A proline in a loop, with leucine and isoleucine side chains nearby and lysines around them, marks this site on the cell division protein BolA from Erwiniaceae. The binder is a nanobody. All structures and effects described here come from computation, and none from experiment.

Target: MKDSEIKKLLITSLPLEKVYVSSDSSNYFKIIAVGKIFSKLNYVQKQQLIYKQLAKYISNNTIHAISIKTYTPEEWSSNKEIGNF

Starting nanobody: DVQLVESGGGVVQPGGSLRLSCVASGYTISGSILGWYRQAPGKEREKVAHILDPEVITYADSAKGRFTISRDESKNTVYLQMNSLRPEDTAAYYCRALHLNSLAEYWGQGTLVTVSS

Predicted complex (target, then binder):
């Protein structure tokens, strides 16, 4: 599954401002989702919301593994200058 | 026992306006991401707008500046005000609800919007 397909799915399914997806050669995907919605959710809700949109691709092995990081737009603006390179 | 019922579709001339409504029954819309989607013949269903609350609203690029999503919890209803309608807005419009705590997802059966001269 391509990075762009995951990005499109998440942007279409959820009220997100930005989505960034990167992967390695083994269908391990790193997902950064930026949205005001995340100020309304606890950690577990954030993870479950993203995971639900991708669950069928994980269970059919189209996606091997995912790592999800979520930010509000305010957090994203602050953290990308401090964030791990 | 959960139903989402859209109404307000119809035939309108280019430049016209329509207001779509989606009434939920057997389901309280609080705590849900509500959305409008549309599907034109031969095309994939696409997002039009989402709302969780007045602070969390998103629009597709095609809808920005012309369409307004809103909700009224007292009437258990989500709305789509569509202004400056164009022929390319012709589609079936679907209401969607995604409950944040249960992750339950519901779809309406759709309402048809036709924009033609």
């Amino acid at each position: 599954m391509k990075d762009s397909e995951i990005k499109k799915l998440l942007i279409t399914s959820l009220p997100l401002e930005k989505v960034y997806v990167s992967s390695d050669s083994s269908n391990y995907f790193k997902i950064i989702a930026v949205g005001k919605i995340f100020s309304k959710l606890n950690y577990v809700q954030k993870q479950q919301l993203i995971y639900k949109q991708l669950a069928k691709y994980i269970s059919n092995n189209t996606i091997h593994a995912i790592s999800i990081k979520t930010y509000t737009p305010e957090e994203w603006s602050s953290n990308k200058e401090i964030g791990n390179f | 026992d959960v139903q989402l019922v859209e109404s307000g579709g119809g035939v309108v001339q280019p430049g016209g306006s329509l207001r779509l409504s989606c009434v939920a029954s057997g389901y309280t819309i609080s705590g849900s991401i509500l959305g409008w989607y549309r599907q034109a013949p031969g095309k994939e269903r696409e997002k039009v707008a989402h709302i969780l609350d007045p602070e969390v609203i998103t629009y597709a690029d095609s809808a920005k500046g012309r369409f307004t999503i809103s909700r009224d919890e007292s009437k258990n209803t989500v709305y789509l005000q569509m202004n400056s309608l164009r022929p390319e807005d012709t589609a079936a419009y679907y209401c969607r609800a995604l409950h944040l705590n249960s992750l339950a997802e519901y779809w309406g059966q759709g309402t048809l919007v036709t924009v033609s001269s």

Residues are numbered sequentially along each chain, without an antibody scheme. Each design is built on, and compared with, the best so far, called the template. At first, binder I33 in CDR1 and H50, V56 and T58 in CDR2 surround that proline, target P15.

Consider I33->L/L52->F/T58->N/L103->H. Predicted affinity is sharply lowered, and no reliable pose emerges. In the template, binder I33 and T58 touch target P15, binder L52 meets target I37 and K40, and L103 in CDR3 lies against target Q48, L49 and K52. Polar histidine may suit that last patch poorly, but no mutation can be blamed individually.

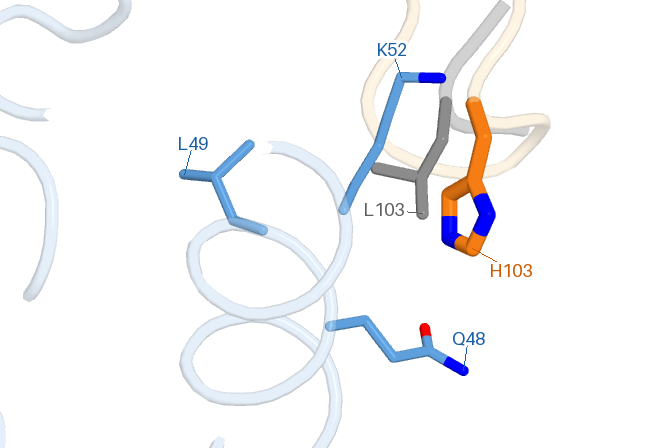
L103->H overlaid on the template pose, with the old side chain gray, the new one orange, and target Q48, L49 and K52 blue. Throughout, dashed lines are the polar contacts of just the one model drawn; the discussion ignores those that don't recur across predictions.

The interaction made by I33->L/H50->I/D53->P/V56->L is predicted to lose strength. Binder L33 keeps target P15 but leaves I37 and L49, binder I50 leaves target S13, and binder L56 leaves target K36 and K40. Target K40 also loses its salt bridges to binder D53 and E55, receiving only a backbone hydrogen bond from the new proline. The lost charge pairing plausibly contributes.

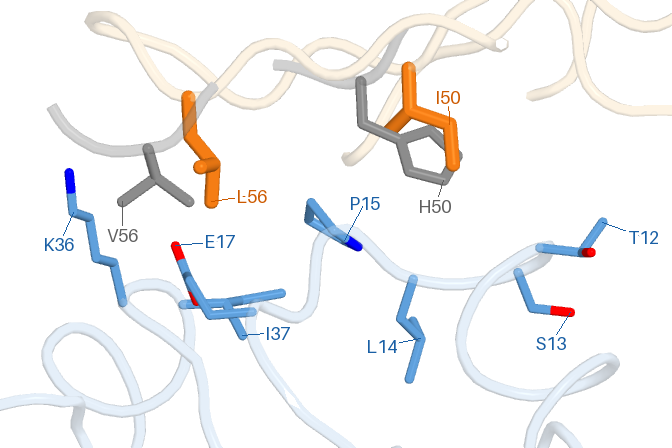
V56->L/H50->I beside target S13, L14, P15, K36 and I37.

For I33->T/R96->E/L98->D/L100->V, modelled affinity falls steeply, and the binder cannot be placed with confidence. Binder R96 had hydrogen-bonded to the target's S13 backbone, and binder L98 grazed target L14, L49 and Q53. Glutamate cannot donate that bond, and aspartate is costly to bury near leucines. The smaller residues at 33 and 100 may also weaken packing.

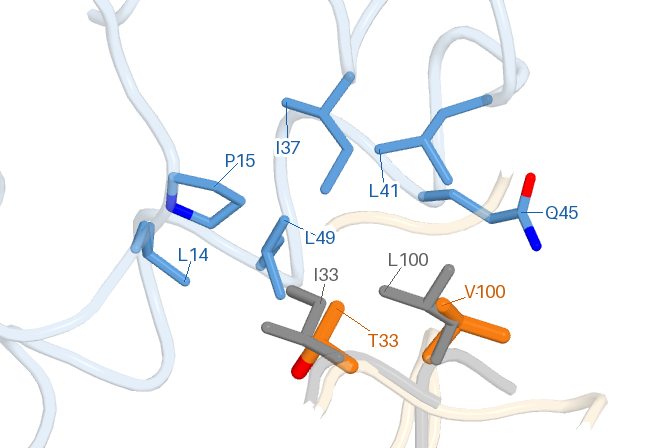
L100->V/I33->T overlaid on the template pose, near target P15, I37, L41 and L49.

The binder is changed by I33->F/H50->T/L103->I. Severe impairment of binding is predicted, with no dependable pose. Phenylalanine may crowd target P15, I37 and L49, while threonine may fall short of the target's S13 to P15 stretch, where histidine rested. Isoleucine also reshapes the side chain facing target L49.

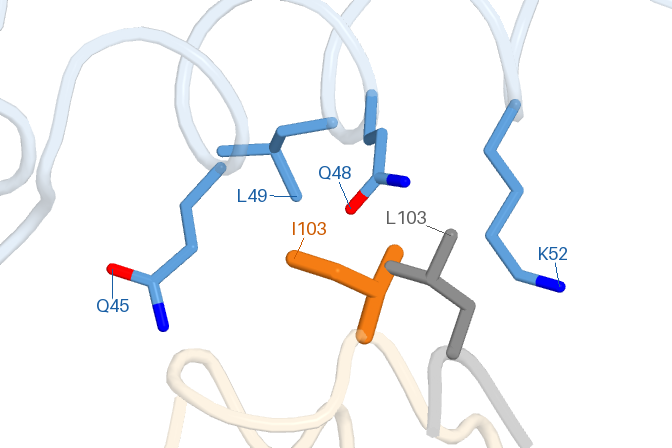
L103->I beside target Q45, Q48, L49 and K52.

With P54->S/T58->S/H99->N/A104->D, expected affinity is essentially unaltered, and the template stays. Binder positions 54, 99 and 104 make no lasting contact before or after, which probably explains their tolerance. Serine at 58 still touches target P15. Elsewhere, binder L100 trades target L41 for I37, and binder I33 loses target L49.

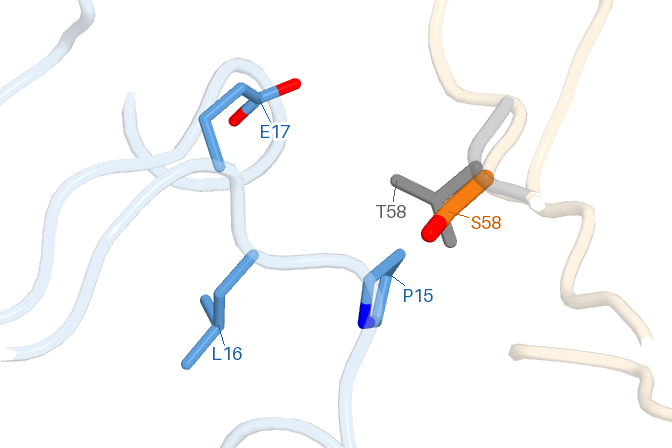
T58->S beside target P15, L16 and E17.

Next comes D53->Y/L100->M/L103->Y, predicted to be a far looser binder than the template. Its pose is uncertain, so only the old contacts offer clues. Tyrosine cannot replace the salt bridge to target K40, and the longer or bulkier CDR3 residues may fit badly where leucines met target L41, Q48, L49 and K52.

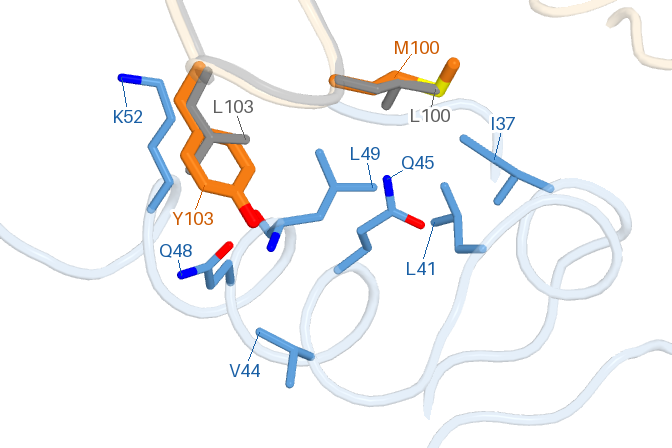
L103->Y/L100->M overlaid on the template pose, near target L41, Q48, L49 and K52.

Consider I33->K. Computed affinity is lowered, and the binder adopts a different pose. Isoleucine lay against target P15, I37 and L49, whereas lysine hydrogen-bonds to the target's I82 backbone and rests on its F85. The original hydrophobic patch probably accommodates a charge poorly.

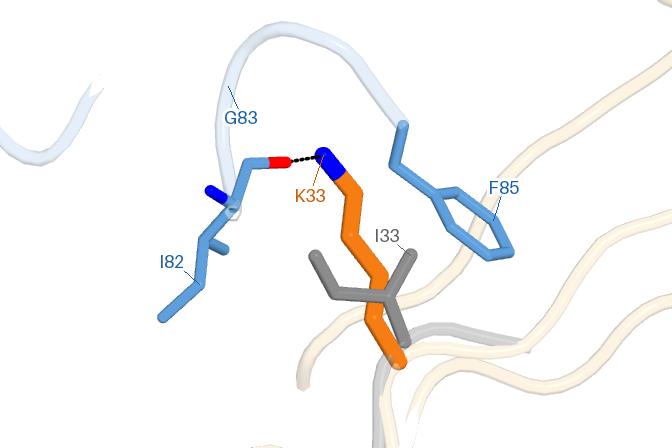
I33->K near target I82, G83 and F85, with the old binder overlaid on the new pose.

The modelled interaction of E55->D/T58->N/N101->L loses much of the template's strength and has no well-defined pose. The shorter acid may reach target K40 less comfortably, and asparagine alters the surface meeting target P15. Leucine's side chain cannot reproduce the hydrogen bond from binder N101 to target Q45. These effects cannot be separated here.

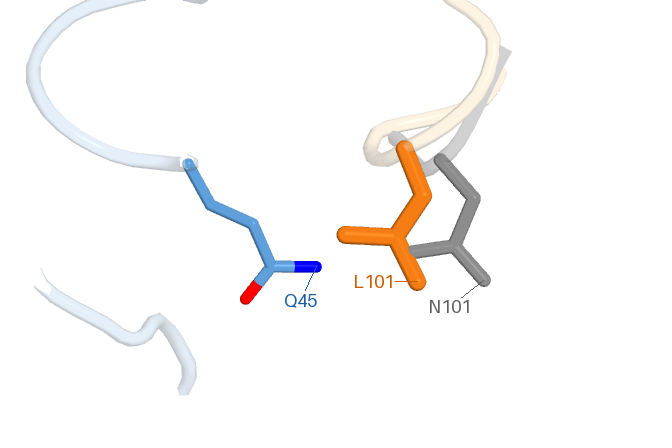
N101->L overlaid on the template pose, near target Q45.

For H50->T, predicted affinity falls. Histidine lay across target S13, L14 and P15, while threonine only brushes P15. Binder R96 gains packing against target S13, apparently too little to compensate. This isolated mutation suggests that position 50 needs enough length to reach the loop.

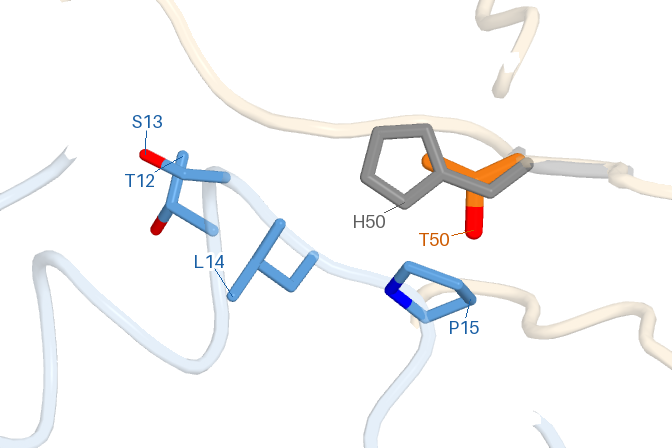
H50->T beside target T12, S13, L14 and P15.

The binder is changed by D53->R/L100->F/L103->V. Computed binding is badly impaired, and no trustworthy pose results. Arginine puts a positive charge where aspartate paired with target K40, so repulsion is plausible. Phenylalanine may also overfill the space by target L41, and valine may underfill that by target Q48 and K52.

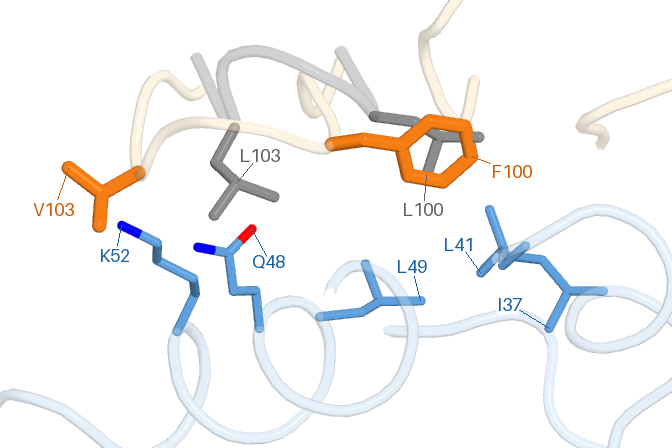
L100->F/L103->V beside target I37, L41, Q48, L49 and K52.

With I33->W, expected affinity is severely compromised, and the binder finds no convincing placement. Tryptophan is largely hydrophobic, but probably too big for the space isoleucine fills among target P15, I37 and L49. A nonpolar patch still has a shape to match.

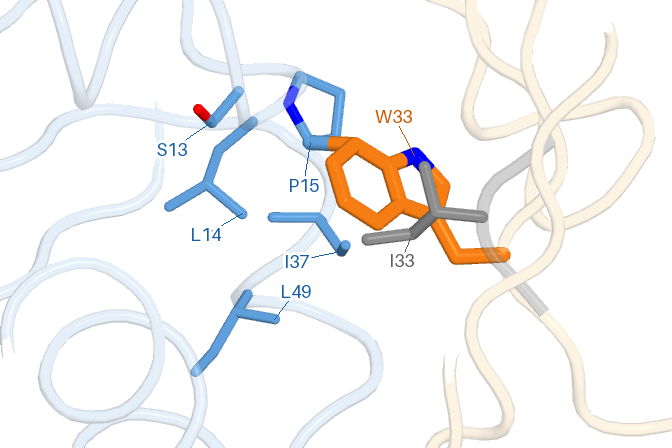
I33->W beside target S13, L14, P15, I37 and L49.

Next comes L52->F, predicted to bind more tightly, and it becomes the template. Like leucine, phenylalanine sits against target I37 and K40, and its broad ring may better cover the isoleucine and the lysine's hydrocarbon stem. The gain comes even though binder I33 loses target I37 and binder L100 loses target L41. This mutation also appeared in the first design, so a poor combination can hide a useful change.

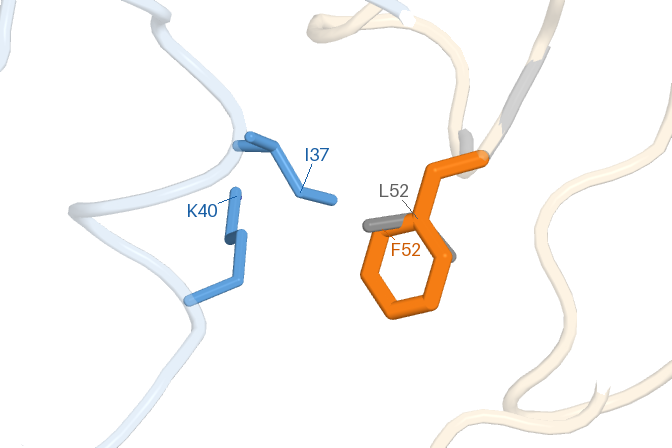
L52->F beside target I37 and K40.

Consider D53->E. Relative to the new template, predicted affinity is greatly lowered. Yet the salt bridge to target K40 survives, packing on that lysine passes from binder V56 to E55, and binder I33 regains target I37. These contacts do not explain so large a loss.

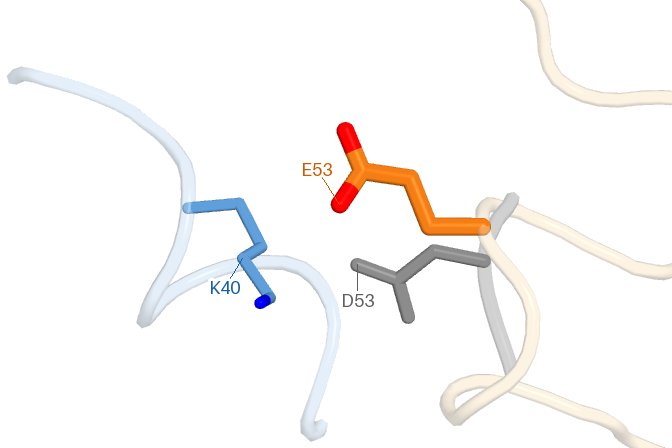
D53->E beside target K40.

The interaction made by F52->L/E55->D/T58->N/A104->P is predicted to weaken greatly. Binder positions 52, 55 and 58 keep their partners, and 104 still has no stable one. Binder I33 regains target I37, while binder L100 loses target L49. Giving up phenylalanine probably costs something, and E55->D/T58->N also featured in an earlier large loss, but the contacts reveal little.

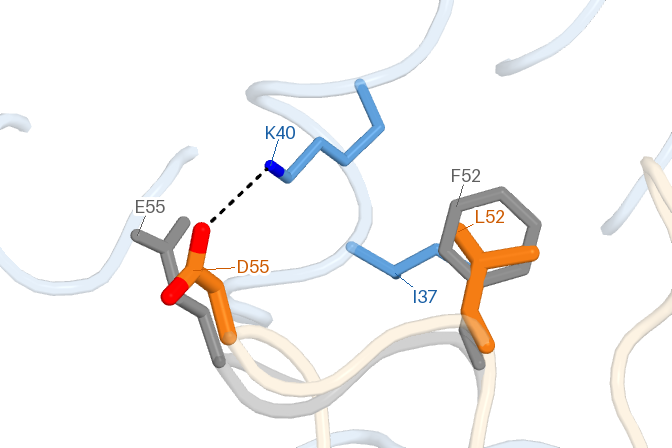
F52->L/E55->D beside target I37 and K40.

For H50->Q/V56->I/N101->I, modelled affinity rises, and all three mutations enter the template. Glutamine has the reach that threonine lacked, touching target L14 and P15 and adding a hydrogen bond to the S13 backbone. Binder I56 keeps target P15, K36 and I37 but leaves K40. Binder I101 gives up the hydrogen bond to target Q45 and only skims that residue and L41. Meanwhile, binder L100 gains target I37, K40 and L41, and binder I33 loses target L49. Both the new bond and the wider CDR3 packing may help, though neither is tested alone.

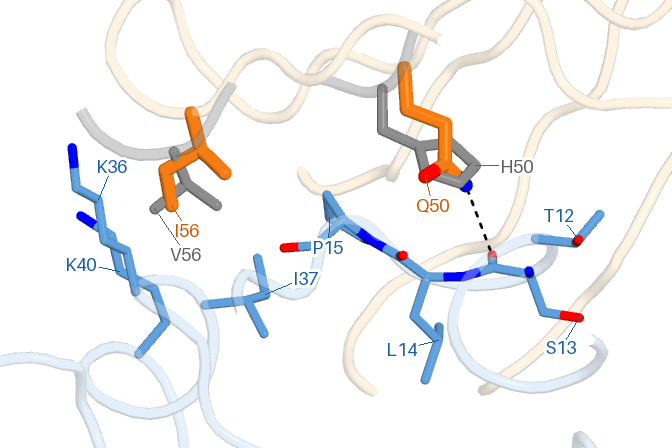
H50->Q/V56->I beside target S13, L14, P15, K36, I37 and K40.

The binder is changed by I33->L/I56->L/T58->D/L100->I. Enhanced binding is predicted, and this design becomes the template. Binder L33 adds target L14 to P15, binder L56 and D58 keep their predecessors' partners, and binder I100 holds target I37, K40 and L41 while releasing L49. Framework K47 gains a hydrogen bond to the target's L14 backbone, binder I101 settles against target Q45, and binder Q50 leaves target P15. Swapping leucine and isoleucine changes branching at constant size, which may refine the fit. Leucines at 33 and 56 also occurred in a poorer design, so their value may depend on their neighbours.

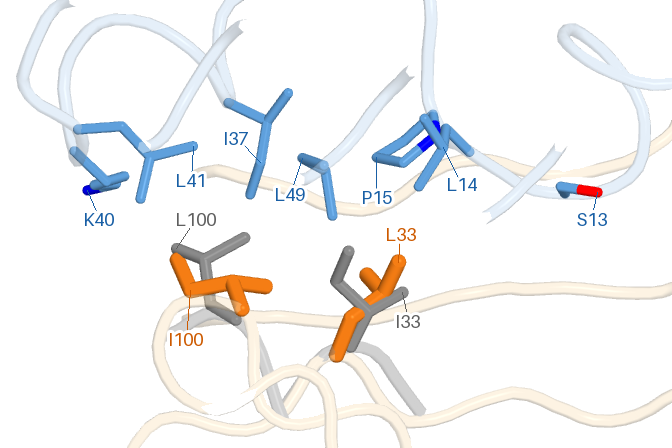
L100->I/I33->L beside target L14, P15, I37, K40, L41 and L49.

With F52->V/L98->P/I100->V/L103->M, expected affinity is heavily compromised, and the pose is unresolved. Both valines shrink side chains that covered target I37 and K40. Proline may distort CDR3, and methionine replaces the leucine against target Q48, L49 and K52. Any of these could contribute.

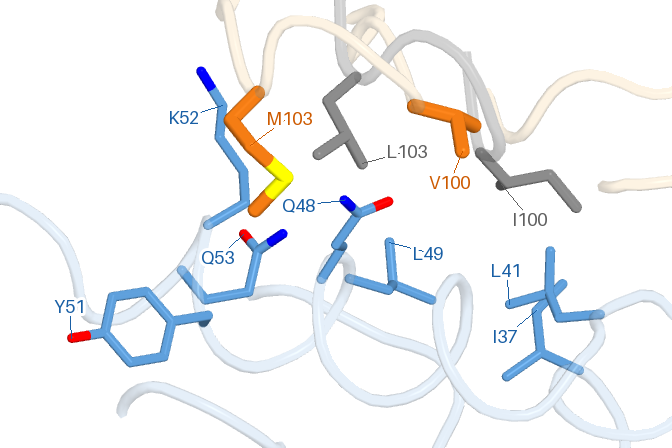
I100->V/L103->M overlaid on the template pose, near target I37, L41, Q48, L49 and K52.

The best design overall carries I33->L/H50->Q/L52->F/V56->L/T58->D/L100->I/N101->I and is predicted to bind far better than the starting nanobody.

Final nanobody: DVQLVESGGGVVQPGGSLRLSCVASGYTISGSLLGWYRQAPGKEREKVAQIFDPELIDYADSAKGRFTISRDESKNTVYLQMNSLRPEDTAAYYCRALHIISLAEYWGQGTLVTVSS

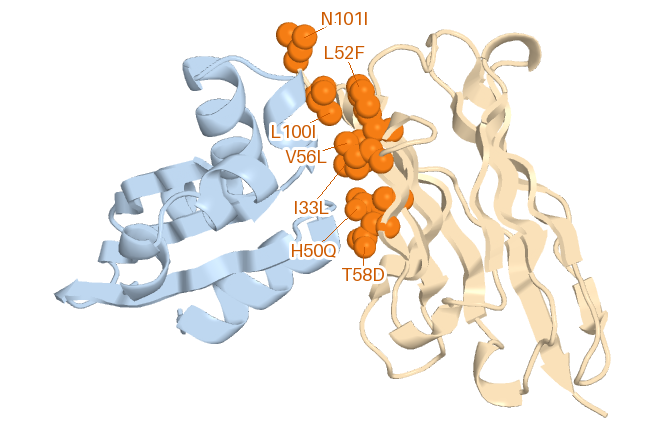
The final complex, with the target pale blue, the binder pale orange, and side chains that differ from the start as orange spheres.

The predictions favor a binder that covers target L14, P15, I37 and L41 with closely fitted hydrophobic side chains. That means leucine or isoleucine at binder positions 33, 56 and 100, and phenylalanine at 52, the only gain shown by a lone mutation. Binder position 50 does best with a residue long enough to reach the loop, such as glutamine. Binder D58 and I101 are accommodated, though their own contributions are unknown.

Around this core, the favored design keeps binder Y37, K47, Q50 and R96 hydrogen-bonded to the target backbone from I11 to L14. It pairs binder D53 with target K40 and binder E44 with target K8, and keeps binder L103 against target Q48, L49 and K52. The predictions argue against lysine or tryptophan at binder position 33, threonine at 50, and even the conservative glutamate at 53. Every design replacing binder L103 also fares very badly, although always alongside other mutations, so leucine is the cautious choice there.